Biochemist: The target is a pyridoxamine 5'-phosphate oxidase family protein from Acidimicrobiia.

Target sequence: MGTVAGDTVPWADFEHADPTLARLVQERLESHRHAVLATLRTDGSPRLSGMEAPIRSGQLWLAMTPGSLKAEDLGRDPRYSLHSAPDSEDLSEGDARIDGVVLAADPGQQAEFVAGHRYHVEDPSIMELYLALIKGVVLVRVLEDSLLIESWTPSRGRSTQRRQ

Starting minibinder: SDEESKKIIARLVEKHFGTSERAKRLYRAFVKYLKKMGRMGKLNEDELEFLLIDFSQDENESRYL

Here is the predicted structure of the unmutated complex.
């Protein structure tokens, strides 16, 4: 179910709590090969990077080149924001954002990820892998000429706001 | 081998990024990255492809050139 302490949860808990919103958010994240990841530089300024963020085995994964700048940022400060590739100006498909913190994958999780990965990976250490824990989710889209803003947090659940 | 890997990397760079000046810089930066990490000549094509594509999505060129 959700976490007892309530700040962040894995994808599976979000999906279980709100499967409809999770599906829509996943569709946005998978609409393009790369989503946009925000991390924090040493001075606290933001860095944006394109990356693949697959959802598999109940986890949102962030797989990146070892020693990349985004990986160094996350090693220093685990906070992230992940945004789907921006939709067209009419927002008919929508924009999704996930905020949270990462955990480094342990060796068992890393081996599991590599075994199911679409690339033929012999050495799991060629990827720096993180599990993206979720503090909050937002989906913004236009539906029937209204702007629909849906948010979710582990403690509150879904909140929906409409603007005409 | 290092030479086999360089051929694979060159092919992957051309496939995904073409032959522009940026593509040439990406090739050089990525080769330097692999050498620095002690991985040159040790990765299969799929591993090289994953790394190259992710490497290209970041400010890594300036770090290695």
């Amino acid at each position: 179910m959700g976490t007892v302490a309530g700040d962040t949860v894995p994808w599976a808990d979000f999906e279980h709590a709100d499967p409809t919103l999770a599906r829509l958010v996943q569709e946005r994240l998978e609409s393009h090969r790369h989503a946009v990841l925000a991390t924090l530089r040493t001075d606290g300024s933001p860095r944006l990077s394109g990356m693949e963020a697959p959802i598999r085995s109940g986890q949102l994964w962030l797989a990146m080149t070892p020693g990349s700048l985004k990986a160094e940022d996350l090693g220093r400060d685990p906070r992230y924001s992940l945004h789907s590739a921006p939709d067209s100006e009419d927002l008919s498909e929508g924009d999704a954002r996930i905020d949270g913190v990462v955990l480094a994958a342990d060796p068992g999780q890393q081996a599991e990820f590599v075994a199911g990965h679409r690339y033929h990976v012999e050495d799991p250490s060629i990827m720096e892998l993180y599990l993206a824990l979720i503090k909050g989710v937002v989906l913004v889209r236009v539906l029937e000429d209204s702007l629909l803003i849906e948010s979710w947090t582990p403690s509150r659940g879904r909140s929906t706001q409409r603007r005409q | 081998s290092d030479e086999e890997s360089k051929k694979i990397i060159a092919r992957l760079v051309e496939k995904h990024f073409g032959t522009s000046e940026r593509a040439k810089r990406l090739y050089r930066a990525f080769v330097k990255y692999l050498k620095k990490m002690g991985r040159m000549g040790k990765l299969n094509e799929d591993e090289l492809e994953f790394l190259l594509i992710d490497f290209s999505q970041d400010e890594n060129e300036s770090r290695y050139l």

Structural biologist: All structures and binding effects here are computational predictions, with no experimental measurements behind them.

Biochemist: The first round is Asp46Glu + Glu47Ser + Asp58Gly. In the binder, Asp46 rests against target Tyr119 and His120, Glu47 grips the target's Val121–Asp123 stretch and Ile126, and Asp58 pairs with target Lys70. What are these mutations likely to do to binding?

Structural biologist: They are predicted to diminish it, so the starting sequence remains our working design. Glu46 keeps the old contacts, but Ser47 loses the backbone hydrogen bonds and Gly58 the salt bridge. Either loss could be responsible.

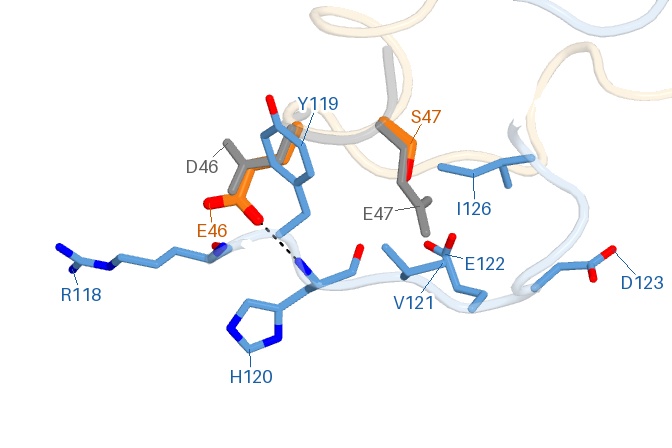
Glu47Ser and Asp46Glu near target Tyr119–Asp123 and Ile126, with old side chains gray, new ones orange and target residues blue. Dashes in these pictures mark polar contacts in a single prediction; only those that persist from model to model count as bonds in the text.

Biochemist: Binder Leu43 only grazes target Ile126. How does Leu43Thr affect binding strength?

Structural biologist: Predicted strength is about the same, and leucine stays. Threonine grazes Ile126 too, so there is probably little to gain or lose.

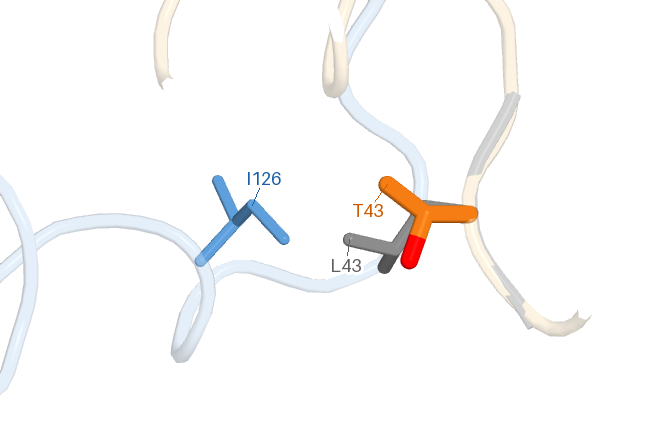
Leu43Thr beside target Ile126.

Biochemist: Binder Phe50 sits among target Ala63, Met64, Tyr119, Ile126 and Met127. Does Phe50Trp reduce binding?

Structural biologist: No, it is predicted to increase it, and Trp50 joins the working design. The indole keeps those neighbors and adds a hydrogen bond to target Glu52. A larger ring probably fills this mostly hydrophobic pocket better.

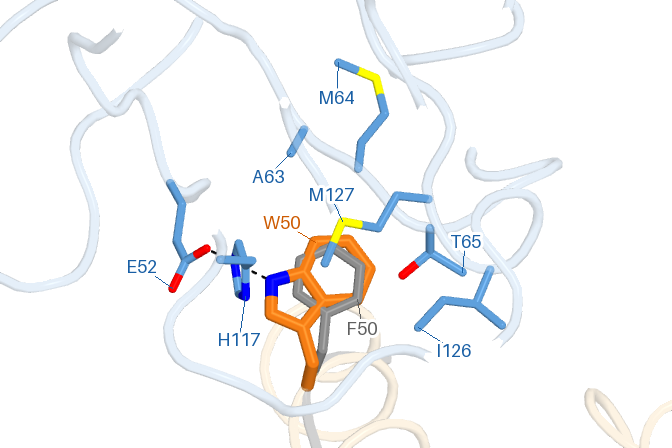
Phe50Trp among target Glu52, Ala63, Met64, Ile126 and Met127.

Biochemist: Arg39, in a binder loop, forms a salt bridge with target Asp123, hydrogen-bonds to Ser125 and touches Ile126. What is Arg39Trp likely to do?

Structural biologist: It is expected to enhance binding, and we keep it. The polar bonds go, but tryptophan lies against target Pro66, Ser125 and Ile126, and binder Leu43 settles onto Ile126. Burying that surface may be worth more than polar bonds that compete with water.

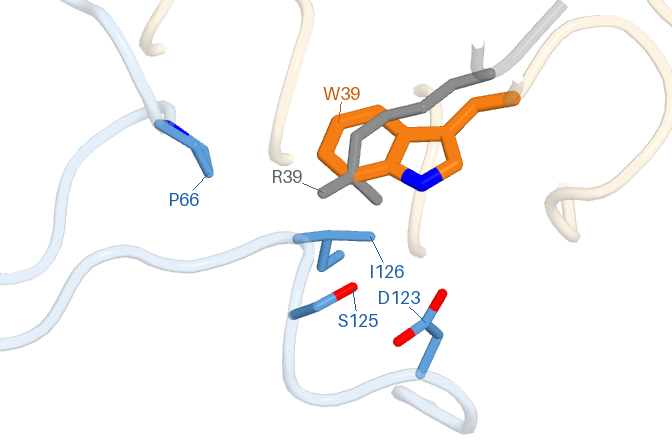
Arg39Trp near target Pro66, Asp123, Ser125 and Ile126.

Biochemist: Binder Arg63 hydrogen-bonds to the backbone of target Gly67, leans on Leu69 and pairs with Glu72. What is the impact of Arg63Lys?

Structural biologist: Computed binding is essentially unaffected, so arginine stays. Lysine makes all three interactions, suggesting that either long, positive side chain serves.

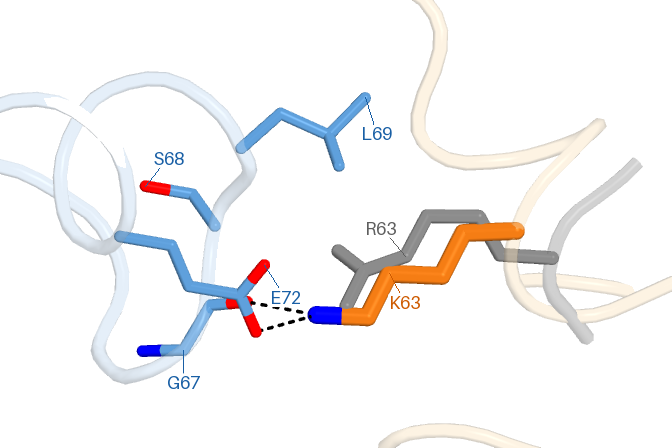
Arg63Lys beside target Gly67, Leu69 and Glu72.

Biochemist: Take Asp46Asn + Asp58Tyr + Arg63Lys. Binder Asp46 holds target Tyr119 and His120, Asp58 holds Lys70 and now the Leu69 backbone, and Arg63 reaches Glu72. Does the combination reduce binding?

Structural biologist: Yes, sharply in the prediction, and we discard it. Asn46 hardly reaches its partners and Tyr58 finds no lasting contact. Since Lys63 alone is neutral, suspicion falls on the two lost aspartates.

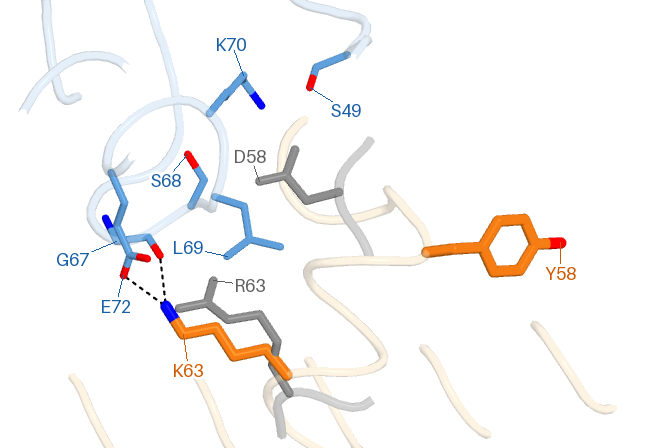
Arg63Lys and Asp58Tyr near target Gly67–Lys70 and Glu72.

Biochemist: What is Asp46Thr likely to do alone? Besides packing, that binder aspartate hydrogen-bonds to the target's His120 backbone.

Structural biologist: It is predicted to weaken binding, so Asp46 stays. Threonine still touches Tyr119 and His120, but the hydrogen bond disappears, as does the one from binder Asn44 to the same residue. Packing alone seems insufficient here.

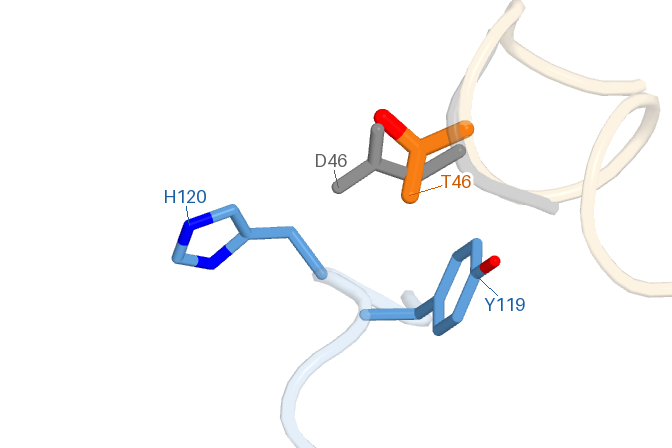
Asp46Thr beside target Tyr119 and His120.

Biochemist: Asp54, on the binder's third helix, touches target Met64, hydrogen-bonds to Thr65's backbone and side chain, and pairs with Lys70. How does Asp54Tyr affect binding?

Structural biologist: Predicted strength falls steeply, and the mutation is dropped. Tyrosine reaches target Glu52 and Ala63 instead, while binder Trp50 loses Ala63. Other binder residues pick up bonds to Thr65, but apparently cannot replace a compact carboxylate serving both Thr65 and Lys70.

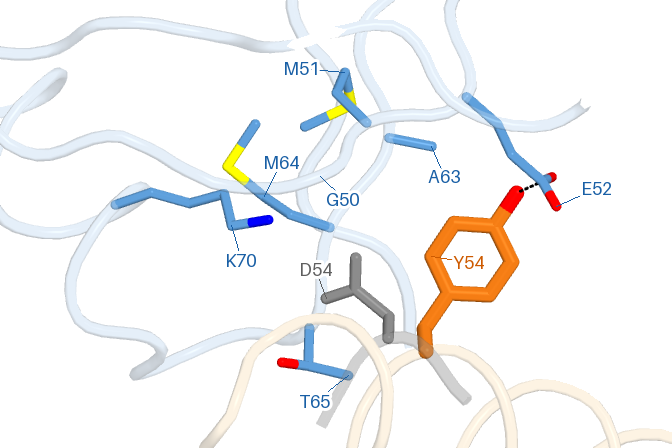
Asp54Tyr near target Glu52, Ala63–Thr65 and Lys70.

Biochemist: Does Asp58Leu reduce binding? That binder aspartate engages target Lys70 and the Leu69 backbone.

Structural biologist: Yes, the predicted loss is large, so we keep Asp58. Leucine makes no stable contact, and binder Asp54 and Phe55 each lose a contact with target Thr65. A hydrocarbon offers nothing to the lysine's charge, which probably explains much of it.

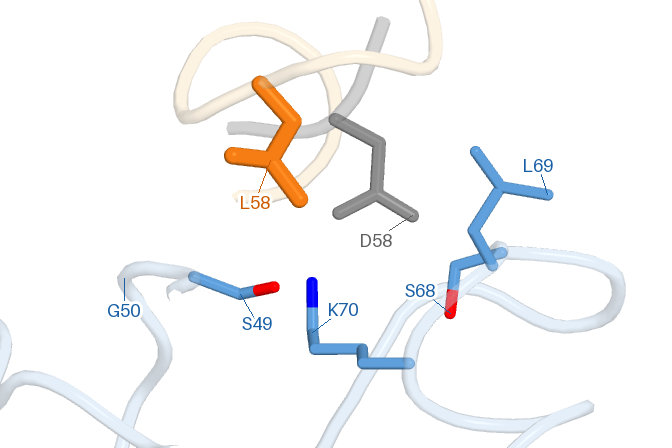
Asp58Leu near target Ser68, Leu69 and Lys70.

Biochemist: Next is Ser1Gly + Ser5Thr + Arg63Lys. Neither binder serine has a steady target contact, while Arg63 meets target Gly67, Leu69 and Glu72. What is the likely effect?

Structural biologist: Binding is predicted to strengthen, and all three enter the working design. Gly1 and Thr5 remain off the interface, and Lys63 keeps arginine's partners. Elsewhere, binder Trp50 gains target His117, and binder Leu51 and Asp58 add hydrogen bonds to target Thr65 and Lys70, respectively. The mutated residues' own contacts don't explain the gain, and none can be singled out.

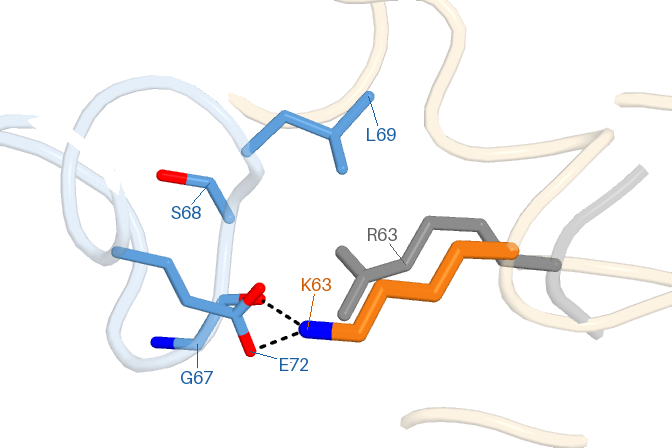
Arg63Lys beside target Gly67, Leu69 and Glu72.

Biochemist: Now Trp39Arg + Asn60Asp + Lys63Arg. Binder Trp39 covers target Pro66, Ser125 and Ile126, Asn60 touches Ser68 and bonds to the Leu69 backbone, and Lys63 pairs with Glu72. What happens to binding strength?

Structural biologist: It is predicted to drop markedly, so none is kept. Asp60 and Arg63 preserve their predecessors' contacts. Arg39 recovers its polar bonds, but both it and binder Leu43 lose Ile126. That fits the earlier preference for tryptophan, though the other mutations may contribute.

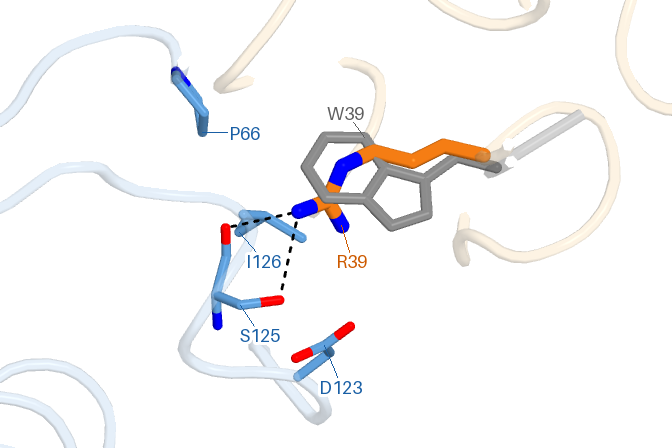
Trp39Arg near target Pro66, Asp123, Ser125 and Ile126.

Biochemist: Does Ile53Tyr + Asn60Asp + Lys63Arg reduce binding? Binder Ile53 lies against target Arg33, Asn60 against Ser68 and Leu69, and Lys63 against Gly67, Leu69 and Glu72.

Structural biologist: Yes, heavily in the model, and we discard it. Tyr53 adds target His34, but Asp60 only brushes Leu69 and Arg63 misses Glu72. The larger ring might shift the binder, although Asn60Asp appears in both this setback and the previous one and is never tested alone.

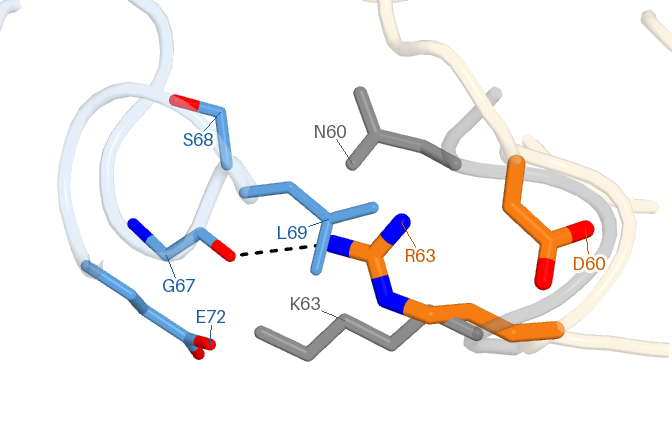
Lys63Arg and Asn60Asp near target Gly67–Leu69 and Glu72.

Biochemist: What is Ile53Met likely to do by itself, given that isoleucine's partner is target Arg33?

Structural biologist: It is expected to diminish binding, so Ile53 stays. Methionine still touches Arg33, but binder Leu51 loses its hydrogen bond to target Thr65, and binder Asn60 lets go of target Ser68 and Leu69. The stiffer, branched isoleucine may seat the helix better.

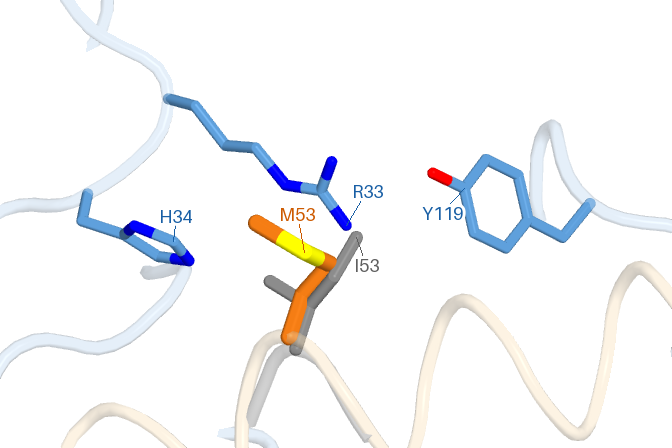
Ile53Met near target Arg33, His34 and Tyr119.

Biochemist: Binder Asp58 now engages both the charge and the backbone of target Lys70. What is the impact of Asp58Ser?

Structural biologist: Computed binding strength decreases, and aspartate stays. Serine merely skims target Ser49 and Ser68, and new salt bridges from binder Glu59 to target Arg41 and Arg47 don't compensate. The loss is smaller than with leucine, but polarity without charge seems inadequate.

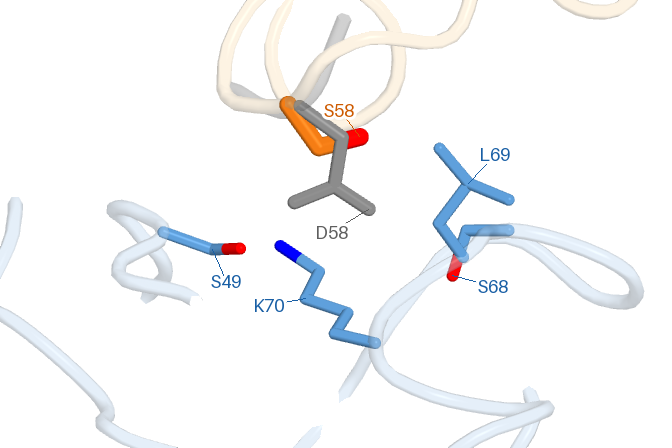
Asp58Ser near target Ser49, Ser68 and Lys70.

Biochemist: Consider Tyr33Val + Phe55Asp + Asn60Tyr. Binder Tyr33 touches target Thr65 and bonds to the Pro66 backbone, Phe55's backbone bonds to Thr65, and Asn60 holds Ser68 and Leu69. Does this reduce binding?

Structural biologist: Yes, predicted binding is far weaker, and the working design stands. Val33 and Tyr60 have no persistent partners, and Asp55 scarcely meets Thr65. Three holds on the same stretch of target loosen together, so the blame can't be divided.

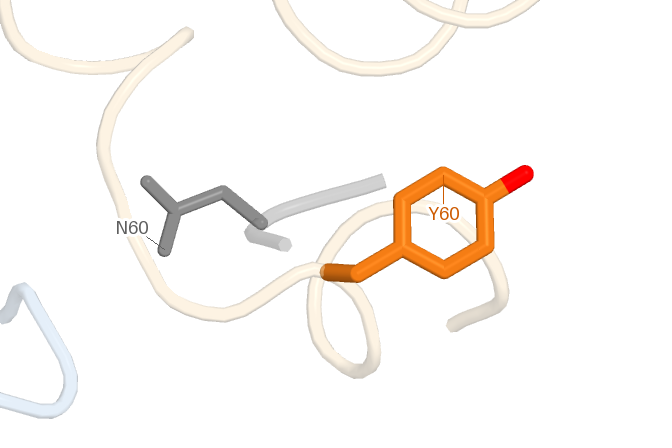
Asn60Tyr, with the old binder overlaid on the new pose and no target residue near enough to be drawn.

Biochemist: What is Tyr33Glu + Glu47Asp + Trp50Phe likely to do? Binder Tyr33 meets target Thr65 and Pro66, Glu47 bonds to the Glu122 and Asp123 backbone, and Trp50 fills the pocket by Met64 and Met127.

Structural biologist: It is predicted to diminish binding greatly, so we drop it. The complex can't be modelled with confidence, leaving no new contacts to trust. Undoing the favorable tryptophan while changing two hydrogen-bonding residues may simply remove too much.

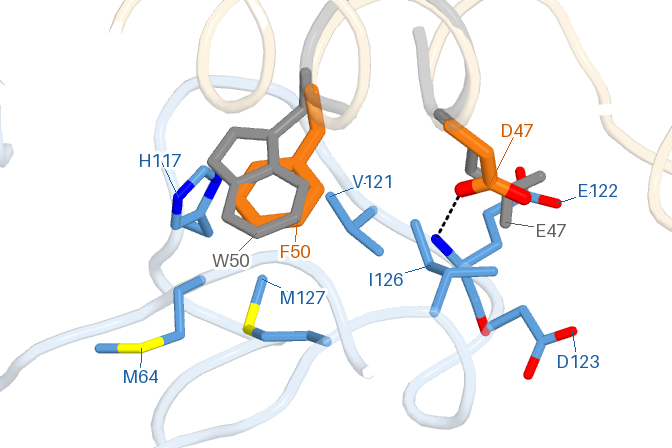
Trp50Phe and Glu47Asp near target Met64, Val121–Asp123, Ile126 and Met127.

Biochemist: How does Asp54Ile affect binding strength? That binder aspartate still links target Thr65 and Lys70 and touches Met64.

Structural biologist: Predicted strength drops sharply, and Asp54 stays. Isoleucine nestles against Met64 and Thr65 but offers neither hydrogen bonds nor charge. Binder Asp58 picks up bonds to Thr65 without rescuing it. As with tyrosine, the missing carboxylate is the probable cause.

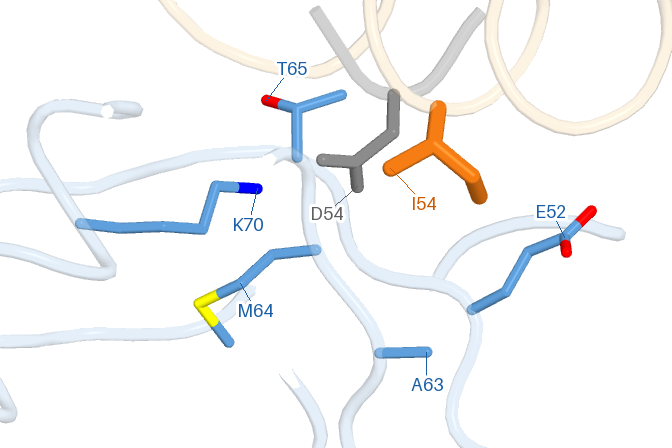
Asp54Ile near target Met64, Thr65 and Lys70.

Biochemist: Binder Glu49 rests on target Tyr119. Does Glu49Asp reduce binding?

Structural biologist: Yes, it is predicted to, so Glu49 stays. Aspartate keeps that contact and adds a hydrogen bond to Tyr119, but neighboring binder Trp50 loses target Thr65, His117 and Ile126. The shorter side chain may make its new bond at the expense of the tryptophan's fit.

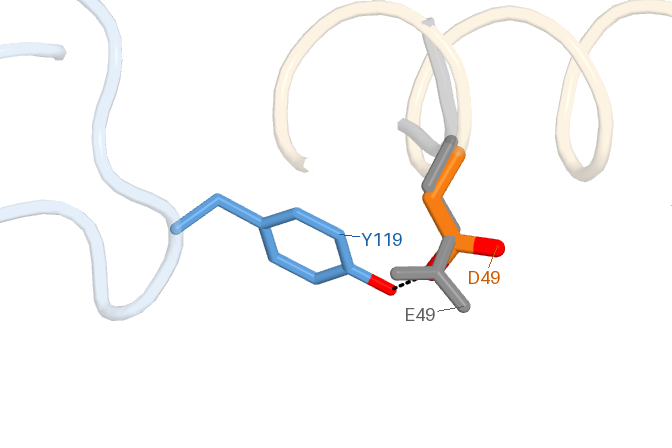
Glu49Asp beside target Tyr119.

Biochemist: Which design is best overall?

Structural biologist: The one carrying Ser1Gly + Ser5Thr + Arg39Trp + Phe50Trp + Arg63Lys. It is predicted to bind far better than the start, with a confidently modelled interface.

Final sequence: GDEETKKIIARLVEKHFGTSERAKRLYRAFVKYLKKMGWMGKLNEDELEWLLIDFSQDENESKYL

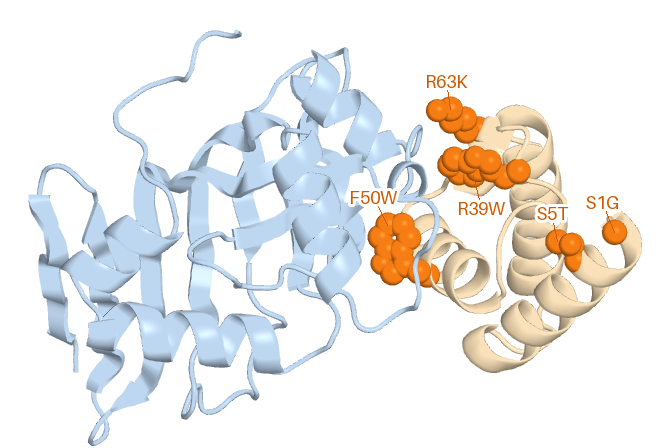
The final complex, with the target pale blue, the binder pale orange and side chains that differ from the start as orange spheres.

Biochemist: So what does this target want from a binder?

Structural biologist: The predictions favor two large aromatics supported by well-placed acids. Binder Trp50 fills the pocket around target Ala63, Met64, Tyr119, Ile126 and Met127. Its Glu52 hydrogen bond is absent from the final model, so packing probably matters more. Binder Trp39 covers target Pro66, Ser125 and Ile126.

They also favor aspartates at binder positions 54 and 58, both paired with target Lys70, with Asp54 bonding to Thr65 as well. Binder Asp46 secures the target's His120 backbone, and Glu49 and Ile53 outperform their tested replacements. Binder Tyr33, Glu47, Phe55 and Asn60 look worth keeping, though they change only in combinations. Position 63 accepts lysine or arginine opposite target Glu72, and position 43 tolerates threonine.

The models argue against putting uncharged residues at 54 or 58, giving up either tryptophan, or trading away Trp50's packing for an extra hydrogen bond nearby.